Scientist: The target is RNA 2',3'-cyclic phosphodiesterase from Ignavibacteriota: MIRLFVALEIPEDVISVVLSERDKIFGGENSIRWEPKEKLHITIKFLGDTKDLLVEQISQELELLVKKTKPFKLELNKFGVFRRGGDPKILWVGMKESKWLSNFVDEIEESFCKFGYPKEERKFKPHVTLLRFRGGENTEKILNLLEVNLPSLSFNAKKVSLFQSELKQTGSVYSELKSFLIEK

The starting minibinder is: MTPEERRQALIASLENWIDQFEAEAASAYGPDPKTGDVTPPKIGRRDPSYIEARRRLAEAKAQ

A model of the two together, with the target as the first chain:
Amino acid sequence: MIRLFVALEIPEDVISVVLSERDKIFGGENSIRWEPKEKLHITIKFLGDTKDLLVEQISQELELLVKKTKPFKLELNKFGVFRRGGDPKILWVGMKESKWLSNFVDEIEESFCKFGYPKEERKFKPHVTLLRFRGGENTEKILNLLEVNLPSLSFNAKKVSLFQSELKQTGSVYSELKSFLIEK
Amino acid sequence: MTPEERRQALIASLENWIDQFEAEAASAYGPDPKTGDVTPPKIGRRDPSYIEARRRLAEAKAQ
Repeated sequence: MIRLFVALEIPEDVISVVLSERDKIFGGENSIRWEPKEKLHITIKFLGDTKDLLVEQISQELELLVKKTKPFKLELNKFGVFRRGGDPKILWVGMKESKWLSNFVDEIEESFCKFGYPKEERKFKPHVTLLRFRGGENTEKILNLLEVNLPSLSFNAKKVSLFQSELKQTGSVYSELKSFLIEK
Repeated sequence: MTPEERRQALIASLENWIDQFEAEAASAYGPDPKTGDVTPPKIGRRDPSYIEARRRLAEAKAQ
């Protein structure tokens, strides 16, 4: 069993702008456990613990779906937070709605049913996780990021990857197992 | 390291693991519309490692 997820790449220049806006507020702060730059991504589908024998079949199916996909643009637009029981859990950067991204996700959800992955009935909500709250943080200060106006950050969706995730004492380590380019 | 310090270190480790798992599992989806809470999807909630981590955390907190 290996833990898998499907993700969309964010270009480094877009990441740099997001981090620059964050660091205007937090550049002197050393205690916040931000997600590392190299781990920033947009998750398309969490697959969880998956039998090793399925990895090749999943990769082949993902390749076919990506080959059908026309190039499209995404636009990061705001900081946000997800909560549980009133407590913040995930601080993120969101994006404008994209019919093309939503259709791509719907195709993955439908196609992956044959591998035993149930369709998720909740609305897909694309975002880039910046921080996972653990408790004990200065939450009020961190949530000041929600007041920042993020400049419009457009980019082309170019690369879809299948990642393995391993939880280590120092955090999650991602390994890119396969990647596929969205063609012009 | 005292037994209580060992217990608190275990709790912190399990909480960190659970938080990372929940964030990864929920990262494609918004909050549950019924509760407003971020929660793992169906496949994440039945993950054996996640179930075991939560069981161990509850046990450690109960002393």

Colleague: All structures and binding outcomes here come from prediction, not measurement.

Scientist: Will the target be bound less tightly after the binder swaps E22Q and P40L?

Colleague: No, about equally tightly in the prediction. In helix 1, glutamine trades a salt bridge with target R84 for a hydrogen bond, while loop position 40 loses its backbone hydrogen bond to target R122. The starting design remains the current lead.

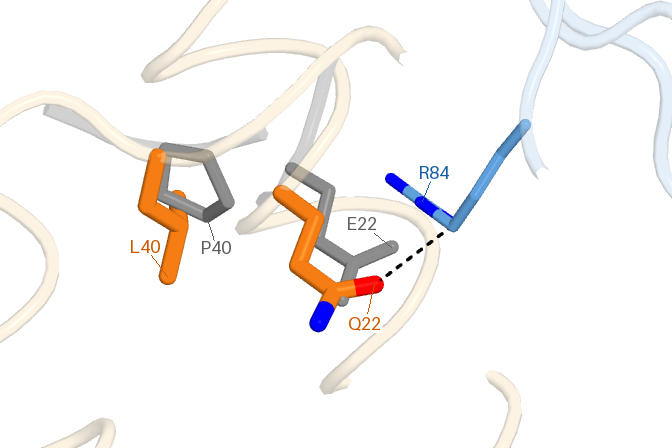
E22Q and P40L are shown with target R84, with old side chains gray, new ones orange and target residues blue. Only one of the repeated predictions is pictured each time, with dashes for its possible hydrogen bonds; a bond that most other predictions lack is treated as absent in the text.

Scientist: Does A26M do anything to binding at all?

Colleague: Yes, it strengthens predicted binding. This helix 1 alanine only grazes target H127, whereas methionine rests against target I90, probably adding useful hydrophobic contact. Binder Y29 also gains contact with target F124, and binder I43 with target L47. This becomes the current lead.

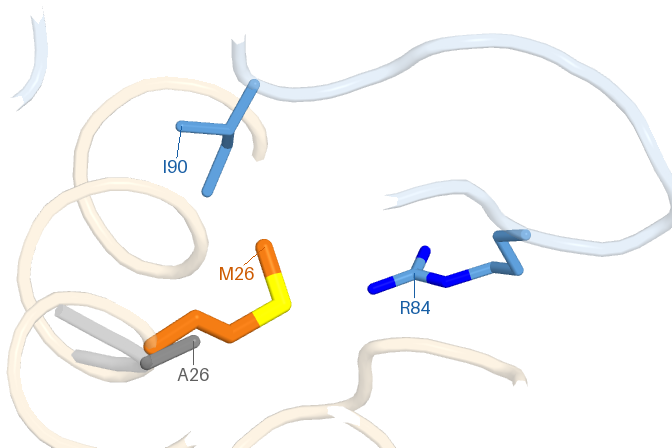
A26M is shown with target R84 and I90.

Scientist: Do F21M and D37E sacrifice binding strength?

Colleague: Yes, predicted strength falls, so neither stays. Position 21 in helix 1 still meets target R3 but exchanges target F46 for L167. Loop position 37 keeps its contacts with target R84 and G85, though neighbouring binder V38 loses its hold on target R84 and K89. Losing the aromatic pairing may hurt, but either swap could be responsible.

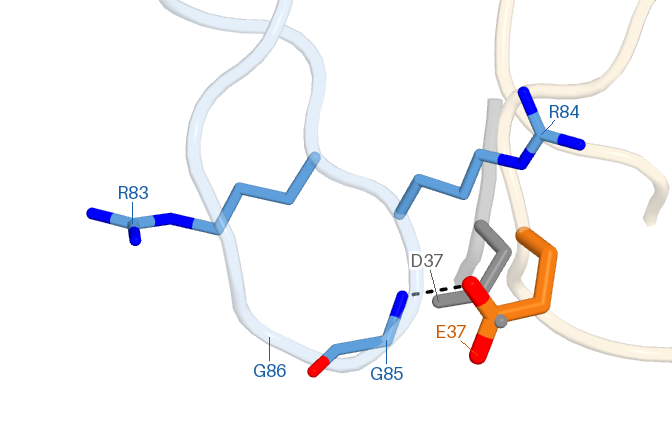
D37E is shown with target R83, R84, G85 and G86.

Scientist: With A23D, A28H and K42A, is the binder stronger or weaker than the current lead?

Colleague: Far weaker, as modelled. In helix 1, position 23 stays against target R132, while histidine 28 reaches target F46 but loses the backbone bond to target K125. In helix 2, removing the lysine forfeits a salt bridge with target E121 and contact with target P118. These losses may add up, and the swaps are dropped.

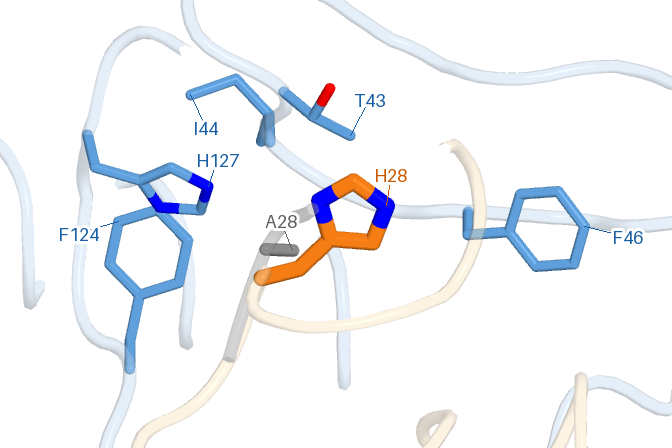
A28H is shown with target T43, F46, F124 and H127.

Scientist: Will the target be bound less tightly after G30K?

Colleague: Yes, far less tightly by prediction. The loop glycine's backbone hydrogen-bonds to target R122, but with lysine no reliable bound arrangement emerges. Perhaps the loop needs glycine's flexibility, or added positive charge suits this basic region poorly. Glycine stays.

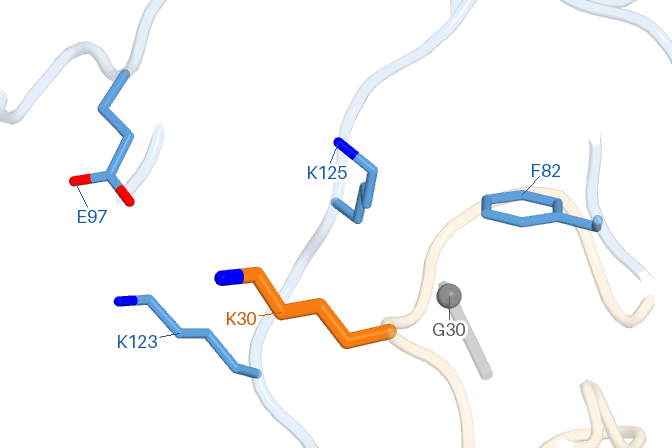
G30K is shown with target F82, E97, K123 and K125.

Scientist: Does R45N affect binding at all?

Colleague: Yes, it weakens predicted binding, so arginine stays. This helix 2 arginine sits near target R122, and removing a like charge might seem helpful. But asparagine finds no stable partner, and binder M26 leaves target I90. The contacts don't fully explain this result.

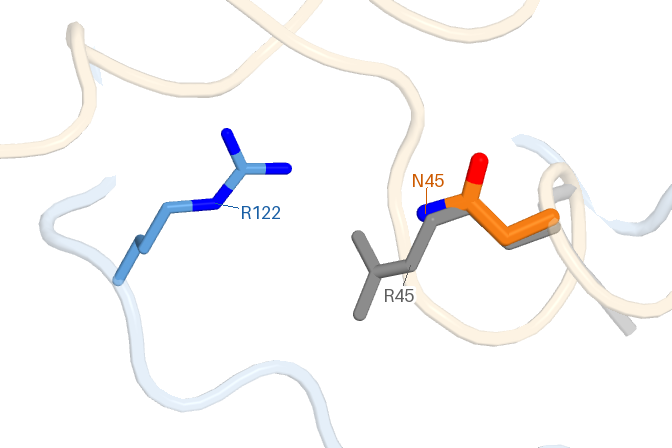
R45N is shown with target R122.

Scientist: Does pairing F21M with K42R sacrifice strength?

Colleague: Yes, computed strength drops, and both are discarded. Methionine again exchanges target F46 for L167. Arginine keeps the lysine's charge but merely skims target P118 through E121, losing the salt bridge and backbone bond. Charge alone seems insufficient there, though this step doesn't isolate it.

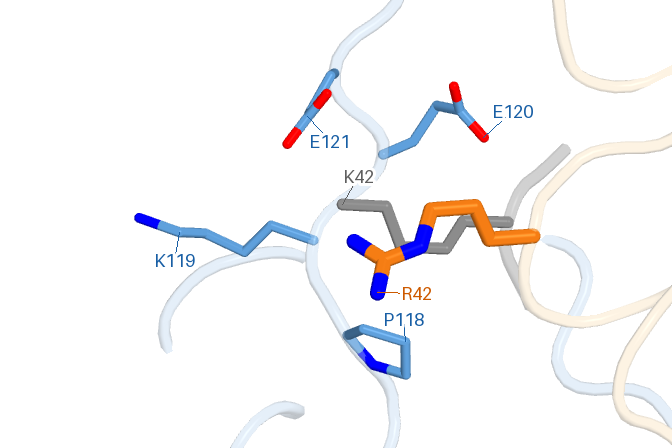
K42R is shown with target P118, K119, E120 and E121.

Scientist: Which describes the K42R, G44D and R45E variant, a stronger binder or a weaker one?

Colleague: A far weaker one in the prediction, with no dependable placement on the target. Binder G44 lies at the edge of target F46, where a carboxylate may fit badly, but any of these helix 2 swaps could contribute. The current lead stands.

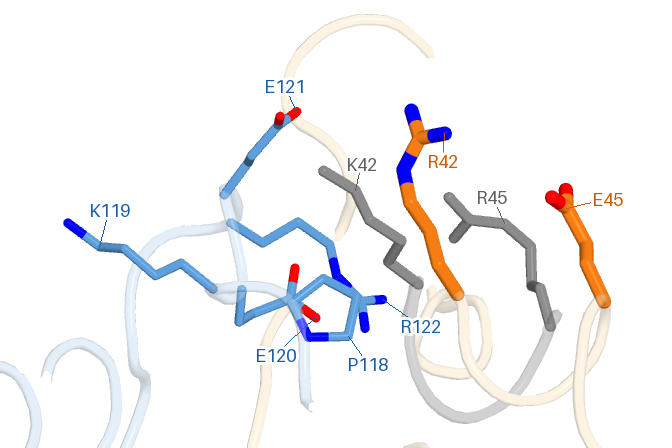
K42R and R45E are shown with target P118 through R122.

Scientist: Will the target be held less tightly after A28H, G36D and P40I?

Colleague: Yes, less tightly, as modelled, so none is kept. Histidine retains the backbone bond to target K125 this time and adds contact with target I44, K45, F46 and F124. Loop position 36 still brushes target R83, and 40 still bonds to target R122. Binder M26 loses target I90, so the bulkier histidine may shift helix 1, though the cause is uncertain.

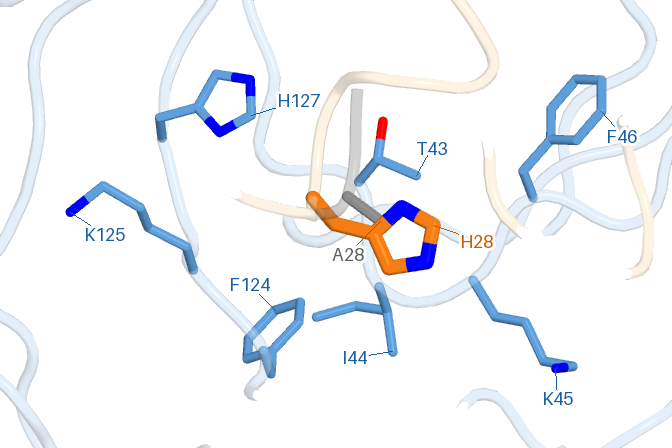
A28H is shown with target T43 through F46, F124 and K125.

Scientist: Do V38L and I43T do anything to binding?

Colleague: Not really, they're predicted to be neutral together. The loop leucine keeps its backbone bonds and target F82, exchanging target K89 for I90, which binder M26 loses. In helix 2, threonine preserves isoleucine's packing and adds a hydrogen bond to the backbone of target F46. Gains and losses may cancel, and the current lead is unchanged.

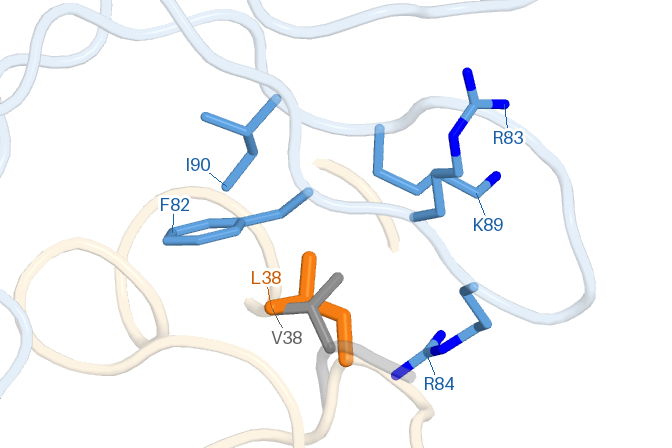
V38L is shown with target F82, R83, R84, K89 and I90.

Scientist: Do P31K and I43F cost binding strength?

Colleague: Yes, a great deal by prediction, leaving no trustworthy bound structure. The loop proline normally lies against target F82, and the isoleucine nestles among target F46, L47, Y117 and P118. Lysine may loosen the loop, or phenylalanine may overfill that space. Neither stays.

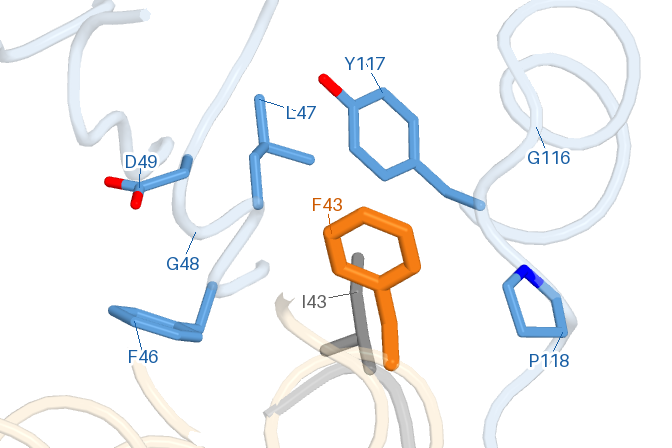
I43F is shown with target F46, L47, Y117 and P118.

Scientist: Do S27D, Y29N and R46Q make a stronger binder than the current lead, or a weaker one?

Colleague: A stronger one, as computed, and all three are carried forward. In helix 1, position 27 trades hydrogen bonds with target T43 and H127 for one with target T129 and a salt bridge with target R132. Loop position 29 leaves target E109, E120 and F124 for R122, while binder position 46 in helix 2 still only grazes target P118. The new charge pair plausibly helps, but it isn't tested alone.

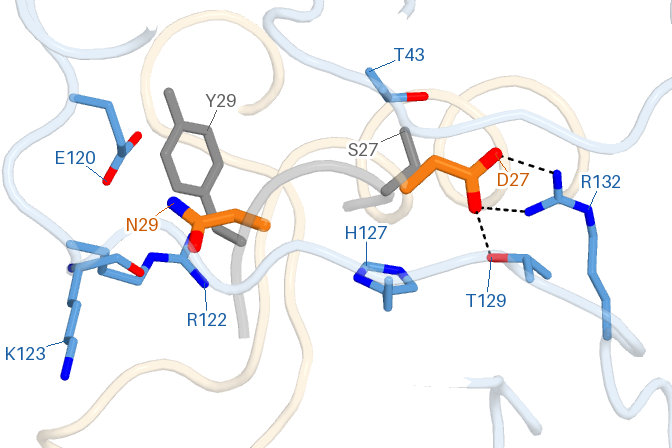
Y29N and S27D are shown with target T43, E120, R122, T129 and R132.

Scientist: Will the target be bound less tightly after F21I and D32G?

Colleague: Yes, predicted binding is far looser, and the binder's placement becomes uncertain. Branched isoleucine may not replace the flat ring against target R3 and F46. Binder D32 hardly meets target R122, but glycine there could unsettle the loop. Both are dropped.

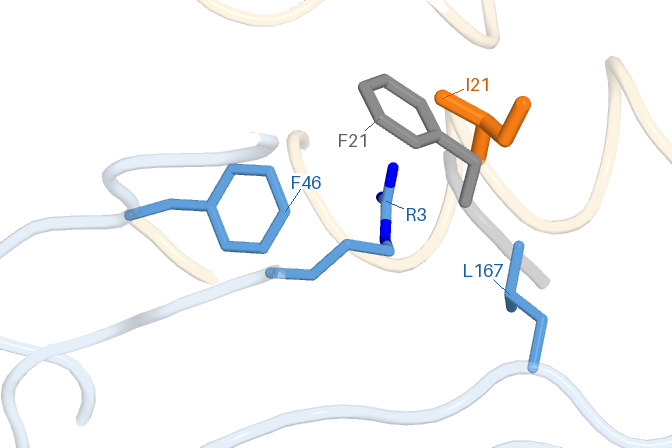
F21I is shown with target R3, F46 and L167.

Scientist: Do A23G and A25S change binding at all?

Colleague: Yes, they strengthen it in the prediction and join the current lead. Both sit in helix 1. Glycine gives up packing against target R132 but keeps its backbone bond there, and serine lies against target F46 as alanine does. These contacts don't explain the gain.

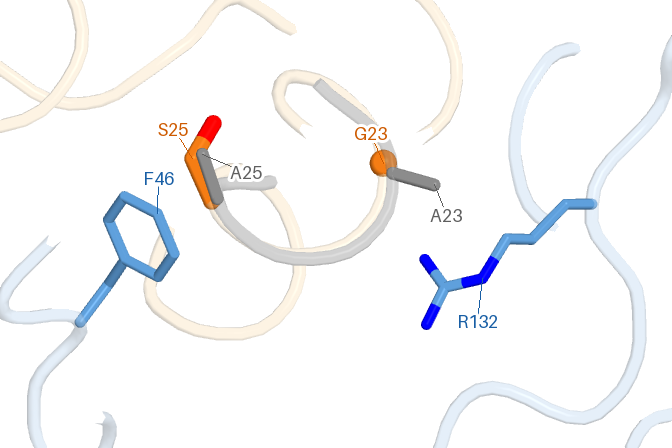
A23G and A25S are shown with target F46 and R132.

Scientist: Does T39S sacrifice binding strength?

Colleague: No, predicted strength is preserved. Either loop residue hydrogen-bonds to target R122 through both backbone and hydroxyl, suggesting threonine's methyl group is dispensable. The current lead keeps threonine.

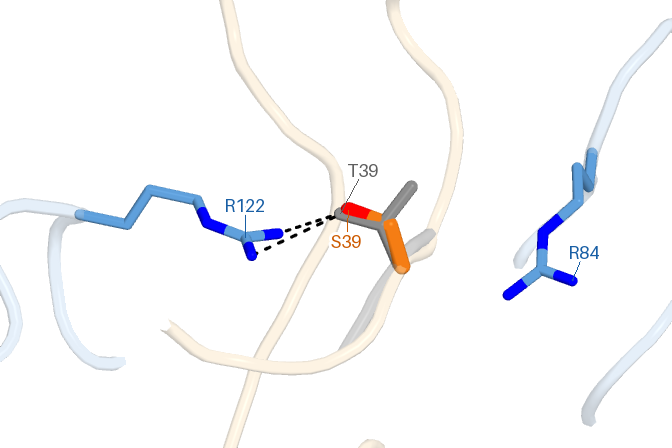
T39S is shown with target R84 and R122.

Scientist: Is the W17Y and E24A variant a stronger binder or a weaker one?

Colleague: A far weaker one, by prediction, so neither helix 1 swap stays. Tyrosine still rests on target L167, but alanine cannot make glutamate's salt bridge with target R3 or its hydrogen bonds with target S165 and S172. Losing that polar network is the likelier cause, although the smaller ring may contribute.

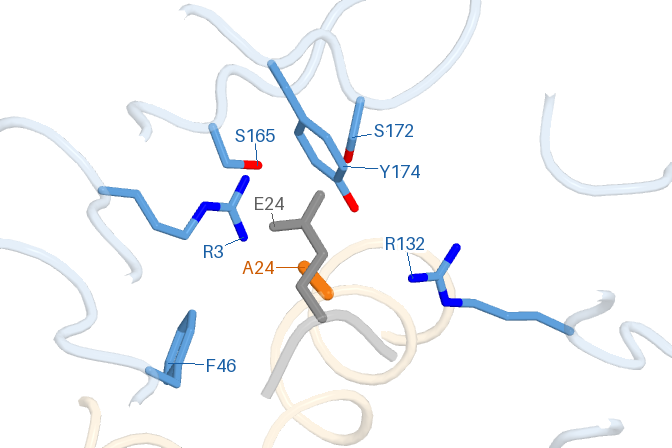
E24A is shown with target R3, S165, S172 and Y174.

Scientist: Which design comes out best overall?

Colleague: The one carrying A23G, A25S, A26M, S27D, Y29N and R46Q. It is predicted to bind far better than the start, with a confidently modelled interface: MTPEERRQALIASLENWIDQFEGESMDANGPDPKTGDVTPPKIGRQDPSYIEARRRLAEAKAQ

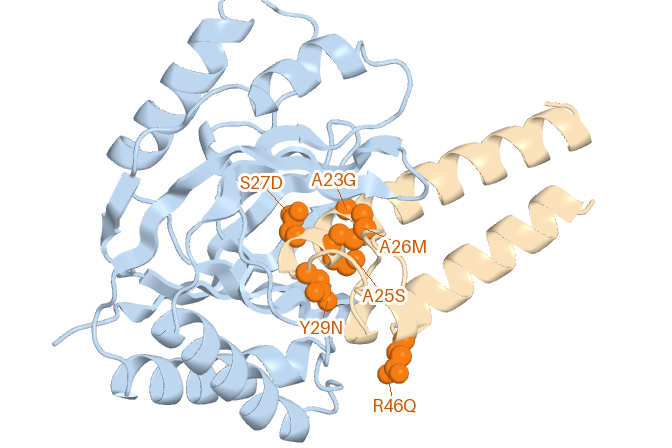
The final complex is shown with the target pale blue, the binder pale orange and side chains changed from the start as orange spheres.

Scientist: What does this target want from a binder?

Colleague: Along binder helix 1, the predictions favor methionine at 26 against target I90, the only gain traced to a single swap. Evidence from combined swaps points to phenylalanine at 21 against target R3 and F46, carboxylates at 24 and 27 facing target R3 and R132 respectively, and small residues at binder positions 23, 25 and 28.

In the binder's loop, they favor glycine at 30 and a small hydroxyl side chain at 39 for target R122, with proline at 31 and an aliphatic residue at 38 against target F82. In helix 2, they favor lysine at 42, isoleucine or possibly threonine at 43, and arginine at 45 despite its like-charged neighbour.

They argue directly against G30K and R45N. Histidine at binder 28, phenylalanine at 43 and replacements of binder F21, E24 or K42 also look worth avoiding, though each appears only alongside other swaps.